Side-chain preferences of a nanobody against a Bacillales post-transcriptional regulator

The target is a post-transcriptional regulator from Bacillales, or possibly one domain of it. The modelled binding site is largely helical and mixes charged, aliphatic and aromatic side chains.

The target sequence is MSEKELMRCIEDLCNIKAEEFRMYGYENVTGEQIWACVSENYRRGWPRLNRLVNDIMSLKANRFMNWLMLSVYKD

The starting binder, a nanobody of 119 residues, is EVQLVESGGGVVQPGGSLRLSCAASGSIFFFSDTAWYRQAPGKQRELVALIRASGTTESADSVKGRFTISRVNAKDTVYLQMNSLRPEDTALYYCYMWQPRPGGAREYWGQGTLVTVSS

Numbering runs sequentially along each chain. Every structure and binding outcome here comes from computation rather than experiment. Substitutions are always in the binder, and each design is built on and compared with the current lead, initially the starting nanobody.

The first design changes isoleucine 28 to serine and phenylalanine 29 to leucine in CDR1, and threonine 56 to serine in CDR2. Ile28 rests on target Met7 and Arg8, while the other two have no stable contacts. The set is predicted to be tolerated, without displacing the lead. Ser28 only grazes target Glu11 and Ser56 target Asp75, and Leu29 remains unengaged, suggesting that the isoleucine's packing is dispensable.

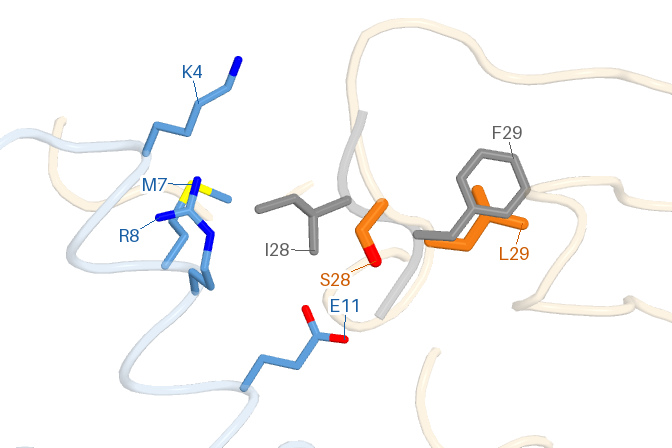
Isoleucine 28 to serine and phenylalanine 29 to leucine near target Met7, Arg8 and Glu11, with old side chains gray, new ones orange and target residues blue. The close-ups each come from a single predicted structure, whose polar contacts are dashed; the text counts only contacts that most of the models share.

The next design converts isoleucine 28 to glutamine and, in CDR3, proline 102 to asparagine. Pro102 lies against target Glu3, Leu6, Met7 and Trp46. Predicted affinity falls. Both new residues only skim the target, although binder Pro100 gains packing on target Trp46. A polar amide is probably a poor replacement for the proline ring on this mostly nonpolar patch.

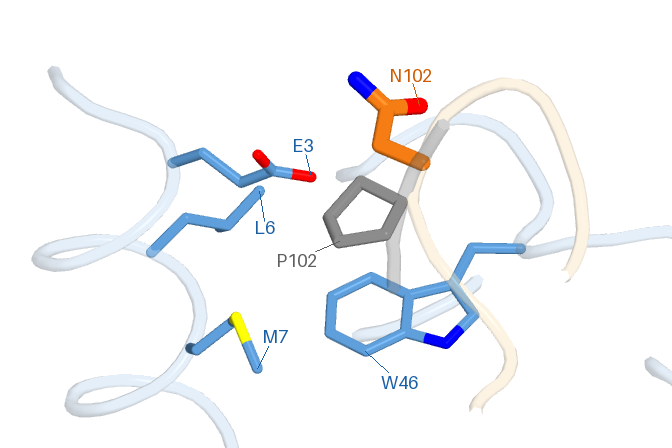
Proline 102 to asparagine beside target Glu3, Leu6, Met7 and Trp46.

Another design takes phenylalanine 30 to tyrosine, serine 54 to arginine and glycine 103 to leucine. Phe30 nestles among target Glu11, Cys14, Gly31, Glu32 and Trp35; Ser54 brushes target Glu32, Gln33 and Ala36, and Gly103 target Glu3. It is predicted to bind far more weakly, and no reliable complex emerges. All three side chains grow, so crowding is plausible, though its source is unresolved.

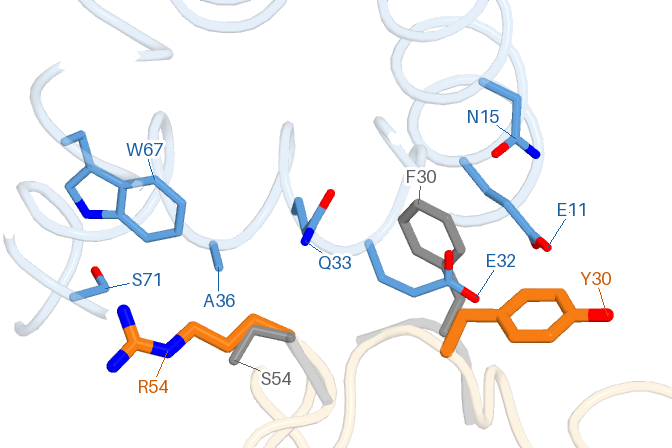
Phenylalanine 30 to tyrosine and serine 54 to arginine, overlaid on the lead's pose near target Glu11, Asn15, Glu32 and Gln33.

Isoleucine 28 to serine returns with alanine 53 to lysine and proline 100 to leucine. Ala53 just reaches target Glu32, and Pro100 lightly touches target Met7, Trp35 and Trp46. This design is predicted to bind more tightly and becomes the current lead. Lys53 lies along target Trp35 and Ala36, while Leu100 meets target Tyr42, Gly45 and Trp46, with a backbone hydrogen bond to the last. As Ser28 appeared earlier in a neutral set, the gain probably comes from one or both longer side chains covering nonpolar surface.

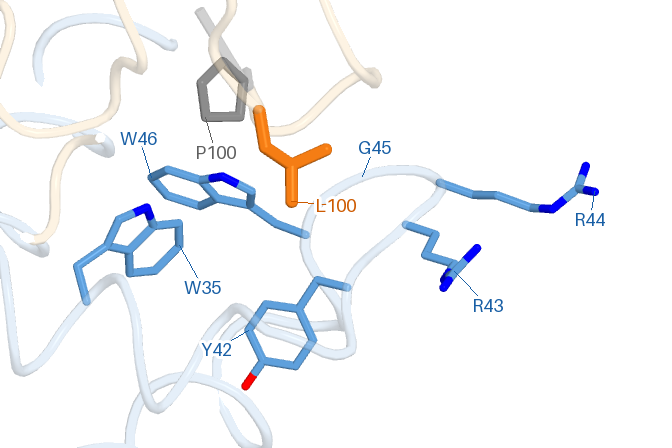
Proline 100 to leucine among target Trp35, Tyr42, Gly45 and Trp46.

Phenylalanine 30 to tyrosine is now paired with leucine 100 to isoleucine, altering the contacts around target Cys14 and Trp35 and those at target Tyr42 and Trp46. The pair is predicted to be severely damaging. Tyr30 hydrogen-bonds to target Asn15 and the Gly31 backbone but leaves Cys14 and Trp35. Ile100 retains packing but loses the backbone bond, and binder Phe31 and Pro102 shed contacts too. The new polar interactions apparently cannot repay the disturbed fit.

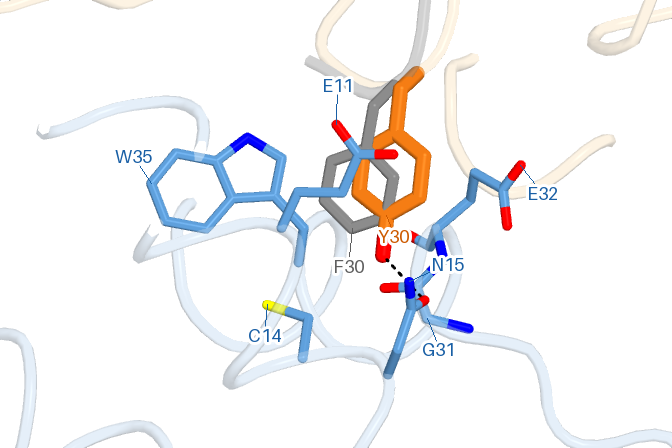
Phenylalanine 30 to tyrosine among target Glu11, Cys14, Asn15, Gly31 and Trp35.

The following design changes phenylalanine 29 to leucine and arginine 52 to lysine. Phe29 has no regular partner, whereas Arg52 forms a salt bridge with target Asp75. Predicted affinity rises, and both substitutions are carried forward. Neither new residue holds a lasting contact, so the salt bridge seems expendable, but the contacts do not explain the gain.

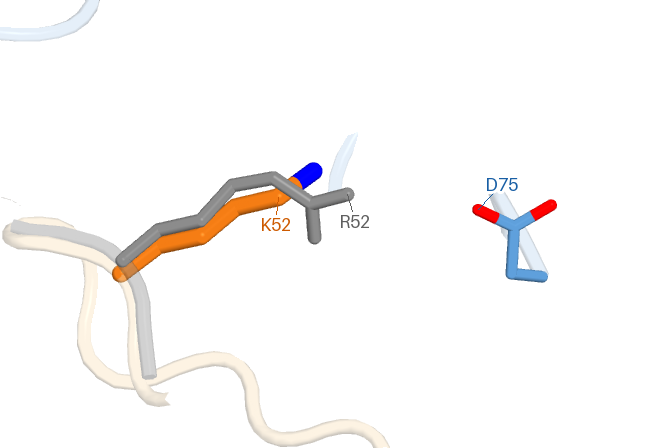
Arginine 52 to lysine near target Asp75.

Within CDR1, one design changes serine 28 to glycine, phenylalanine 30 to leucine and phenylalanine 31 to tyrosine. Ser28 grazes target Glu11, Phe30 occupies its site by target Cys14, and Phe31 contacts target Met7, Glu11, Trp35 and Trp46. Predicted affinity falls steeply, leaving no dependable binding geometry. Removing one ring and adding a hydroxyl to the other may spoil their fit around target Trp35.

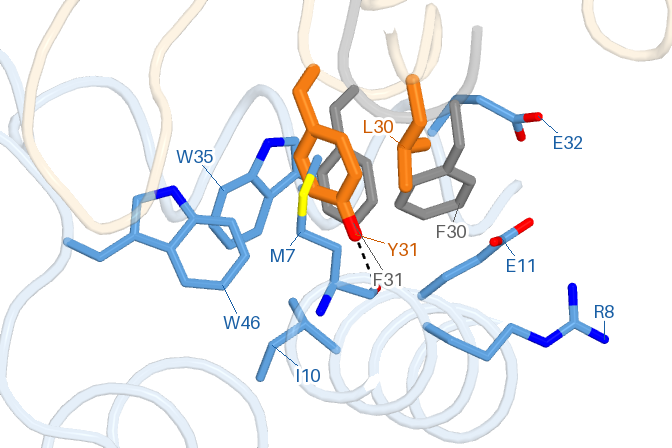
Phenylalanine 31 to tyrosine and phenylalanine 30 to leucine near target Met7, Glu11, Trp35 and Trp46.

Phenylalanine 31 to serine is then combined with glycine 103 to isoleucine. Phe31 spans target Met7 to Trp46, while Gly103 skirts target Glu3, Arg44 and Gly45. The design is predicted to bind much more weakly and cannot be placed with confidence. Serine would leave nonpolar surface uncovered, although a branched residue replacing glycine could also strain CDR3.

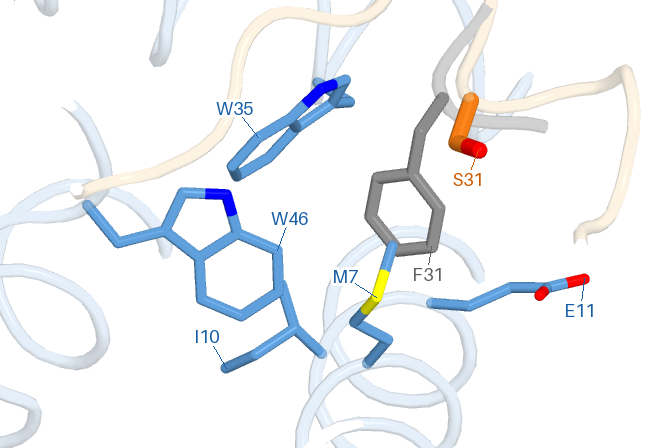
Phenylalanine 31 to serine, superimposed on the lead's pose beside target Met7, Ile10, Trp35 and Trp46.

A further design takes serine 28 to threonine, at the fringe by target Glu11, and phenylalanine 30 to alanine, against target Cys14 and Trp35. It is predicted to be highly damaging, with no convincing complex. Since position 28 accepts both isoleucine and serine, the missing ring is the likelier cause.

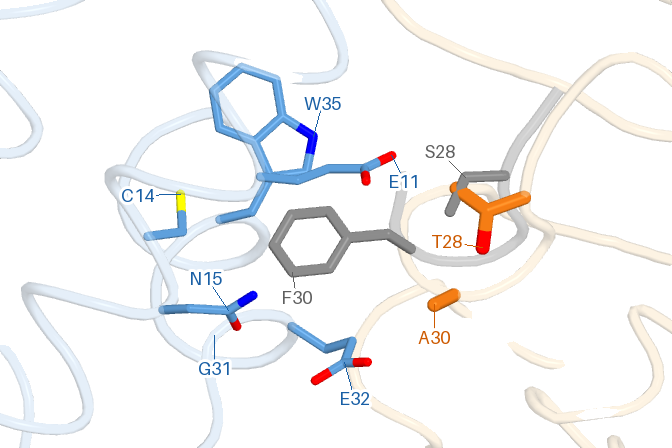
Phenylalanine 30 to alanine and serine 28 to threonine near target Glu11, Cys14 and Trp35.

Next come phenylalanine 30 to aspartate, phenylalanine 31 to tyrosine and arginine 101 to leucine. Both rings contact target Glu11 and Trp35, while Arg101 forms a salt bridge with target Glu3 and leans on Met7. Predicted affinity falls sharply, and the binder's position is uncertain. Aspartate would put negative charge near target Glu11 and Glu32, while leucine cannot pair with Glu3; either could contribute.

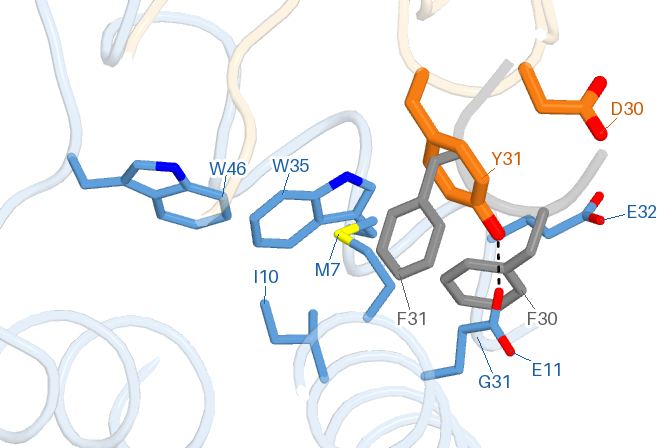
Phenylalanine 31 to tyrosine and phenylalanine 30 to aspartate near target Met7, Glu11, Glu32 and Trp35.

Serine 32 to methionine, threonine 56 to serine and alanine 105 to isoleucine alter all three CDRs. Only Thr56 touches the target, lightly, at Ser71. The combination is predicted to be advantageous and becomes the current lead. Met32 has no consistent partner, but Ser56 settles on target Val72 and Ile105 on target Arg43. Binder Phe31 trades target Trp46 for Ile10, Lys53 adds target Glu32, and Leu100 gains target Arg43 while giving up Gly45 and its backbone bond. Covering the aliphatic stem of Arg43 may help, though no substitution is isolated.

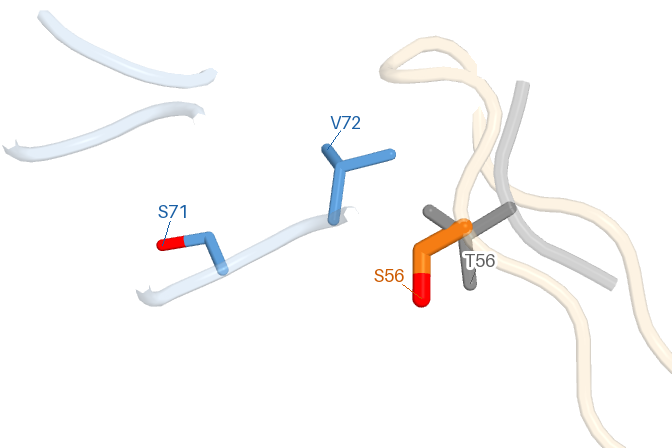
Threonine 56 to serine beside target Ser71 and Val72.

The next design changes lysine 53 to tyrosine and leucine 100 to arginine. Lys53 runs along target Glu32, Trp35 and Ala36, and Leu100 sits against target Tyr42, Arg43 and Trp46. It is predicted to bind far more weakly. Tyr53 loses target Trp35 and Arg100 disengages. Binder Ser28 gains a hydrogen bond to target Glu11, but Ser54 loses its backbone bond to target Gln33, and Arg106 its salt bridge with target Glu3. Positive charge probably suits the neighbourhood of Glu32 better than that of Arg43.

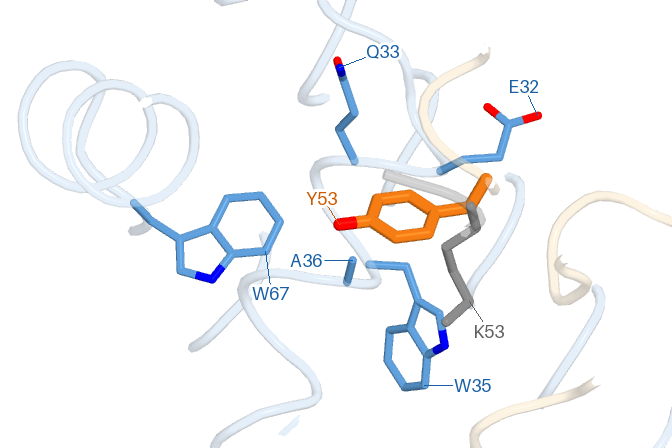
Lysine 53 to tyrosine near target Glu32, Gln33, Trp35 and Ala36.

Lysine 53 to tyrosine recurs with serine 28 to histidine and arginine 106 to histidine. These residues respectively lie along target Glu32 and Trp35, graze target Glu11 and pair with target Glu3. A large fall in affinity is predicted, without a trustworthy pose. Losing two positive charges that face glutamates is a plausible reason.

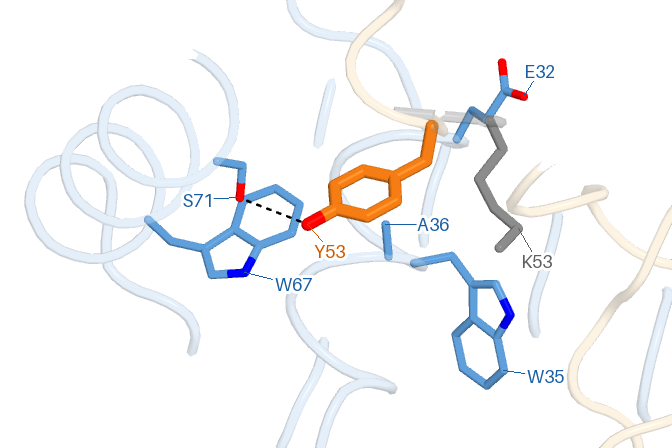
Lysine 53 to tyrosine with target Glu32, Trp35, Ala36 and Trp67.

Another design combines glycine 55 to glutamate, leucine 100 to valine and arginine 106 to histidine. Gly55 brushes target Val72, Leu100 covers target Tyr42, Arg43 and Trp46, and Arg106 pairs with target Glu3. The result is predicted to bind more weakly. Glu55 and His106 find no stable partners, and Val100 keeps the aromatics but misses Arg43. Shorter reach and the lost salt bridge may outweigh added packing between binder Arg101 and target Glu3.

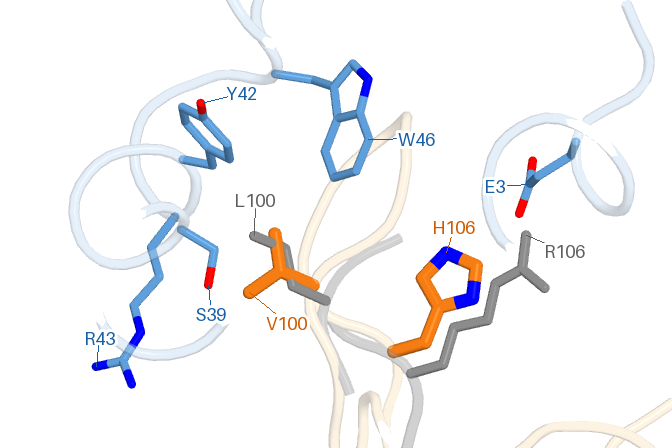
Leucine 100 to valine and arginine 106 to histidine near target Glu3, Tyr42, Arg43 and Trp46.

Aromatic residues enter through serine 28 to tyrosine, arginine 101 to tyrosine and proline 102 to tryptophan. Ser28 skims target Glu11, Arg101 engages target Glu3 and Met7, and Pro102 contacts target Glu3 and Trp46. The set is predicted to be strongly damaging. Tyr28 hydrogen-bonds to target Arg8 and the Lys4 backbone, Tyr101 forms a backbone bond with target Trp46, and Trp102 spreads across target Leu6, Met7 and Ile10. However, the pose shifts, position 101 loses its salt bridge, and binder Lys53 and Ser54 lose contacts with target Glu32, Gln33 and Ala36. The larger rings seem to gain local contacts at the expense of overall fit.

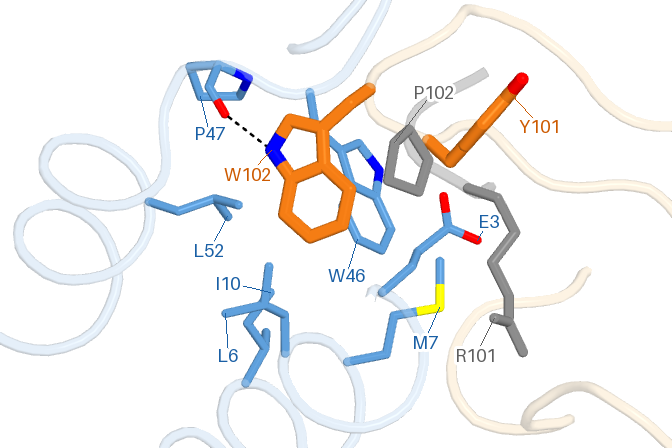
Proline 102 to tryptophan and arginine 101 to tyrosine near target Glu3, Leu6, Met7, Ile10 and Trp46.

Phenylalanine 30 to leucine reappears with serine 54 to aspartate and arginine 101 to threonine. The original residues provide packing at target Cys14 and Trp35, a backbone bond to target Gln33 and a salt bridge with target Glu3. Predicted affinity falls heavily, and no credible arrangement is found. Besides losing a ring, the binder becomes more negative opposite an acidic surface, which probably compounds the harm.

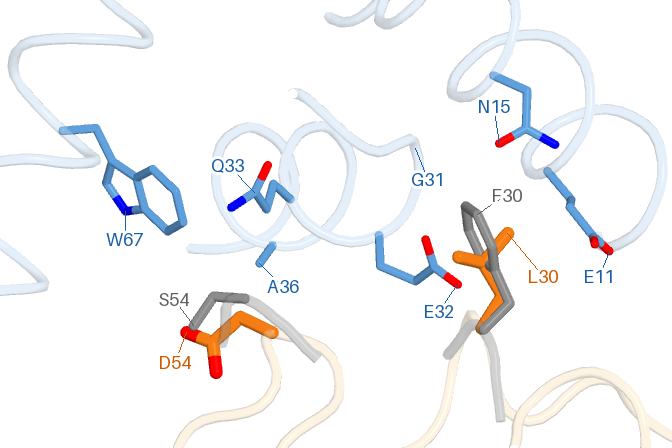
Phenylalanine 30 to leucine and serine 54 to aspartate near target Glu11, Glu32, Gln33 and Ala36.

Phenylalanine 30 to serine, leucine 100 to glutamine and arginine 106 to histidine alter the residues facing target Trp35, Tyr42 and Glu3, respectively. This design is predicted to bind much more weakly and has no well-defined pose. Two hydrophobic contacts turn polar as a charge pair is removed, and their effects cannot be separated.

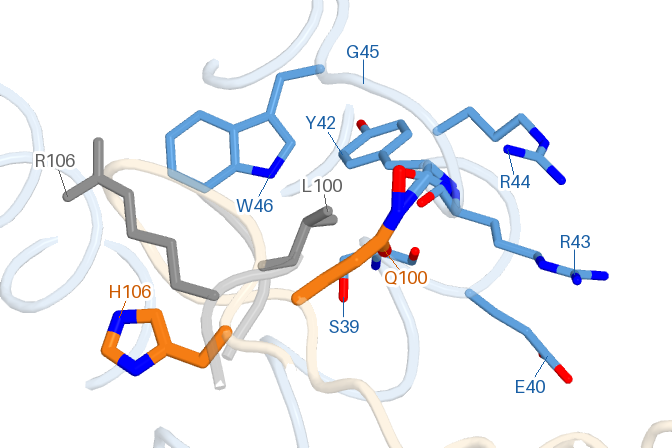
Leucine 100 to glutamine and arginine 106 to histidine near target Tyr42, Arg43 and Trp46.

The best design overall is therefore the current lead, which differs from the start by Ser28, Leu29, Met32, Lys52, Lys53, Ser56, Leu100 and Ile105. It is predicted to bind far more tightly than the starting nanobody, with a confidently modelled interface.

Its sequence is EVQLVESGGGVVQPGGSLRLSCAASGSSLFFMDTAWYRQAPGKQRELVALIKKSGSTESADSVKGRFTISRVNAKDTVYLQMNSLRPEDTALYYCYMWQLRPGGIREYWGQGTLVTVSS

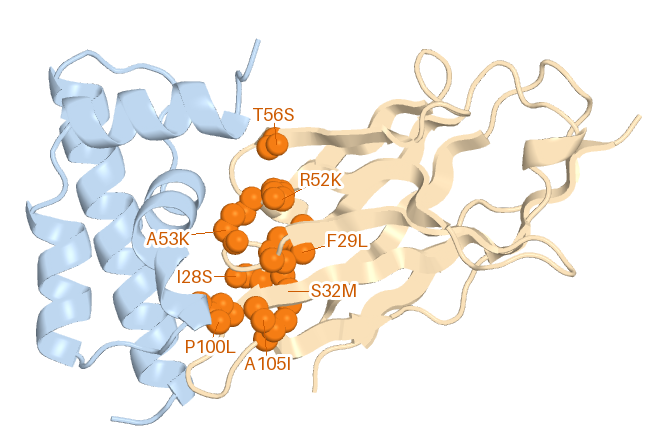
The whole final complex, with the target pale blue, the binder pale orange and side chains that differ from the start as orange spheres.

The predictions favor phenylalanine at binder positions 30 and 31, flanking target Glu11 and Trp35 and reaching Cys14, Met7 and Ile10. Every design replacing either ring fares much worse, although each carries other substitutions. In CDR3, they favor leucine at 100 against target Tyr42, Arg43 and Trp46, compact proline at 102, and isoleucine at 105 on target Arg43. The acidic parts of the site appear to suit binder Arg101 and Arg106 at target Glu3, and binder Lys53 near target Glu32. Binder Ser54, Ser56 and framework Asn73 complete the interface at target Gln33, Val72 and Glu32, respectively, while position 28 needs little bulk. The predictions argue against polar or beta-branched residues at 100, acidic residues facing the target's glutamates, and large rings that add contacts but displace the binder.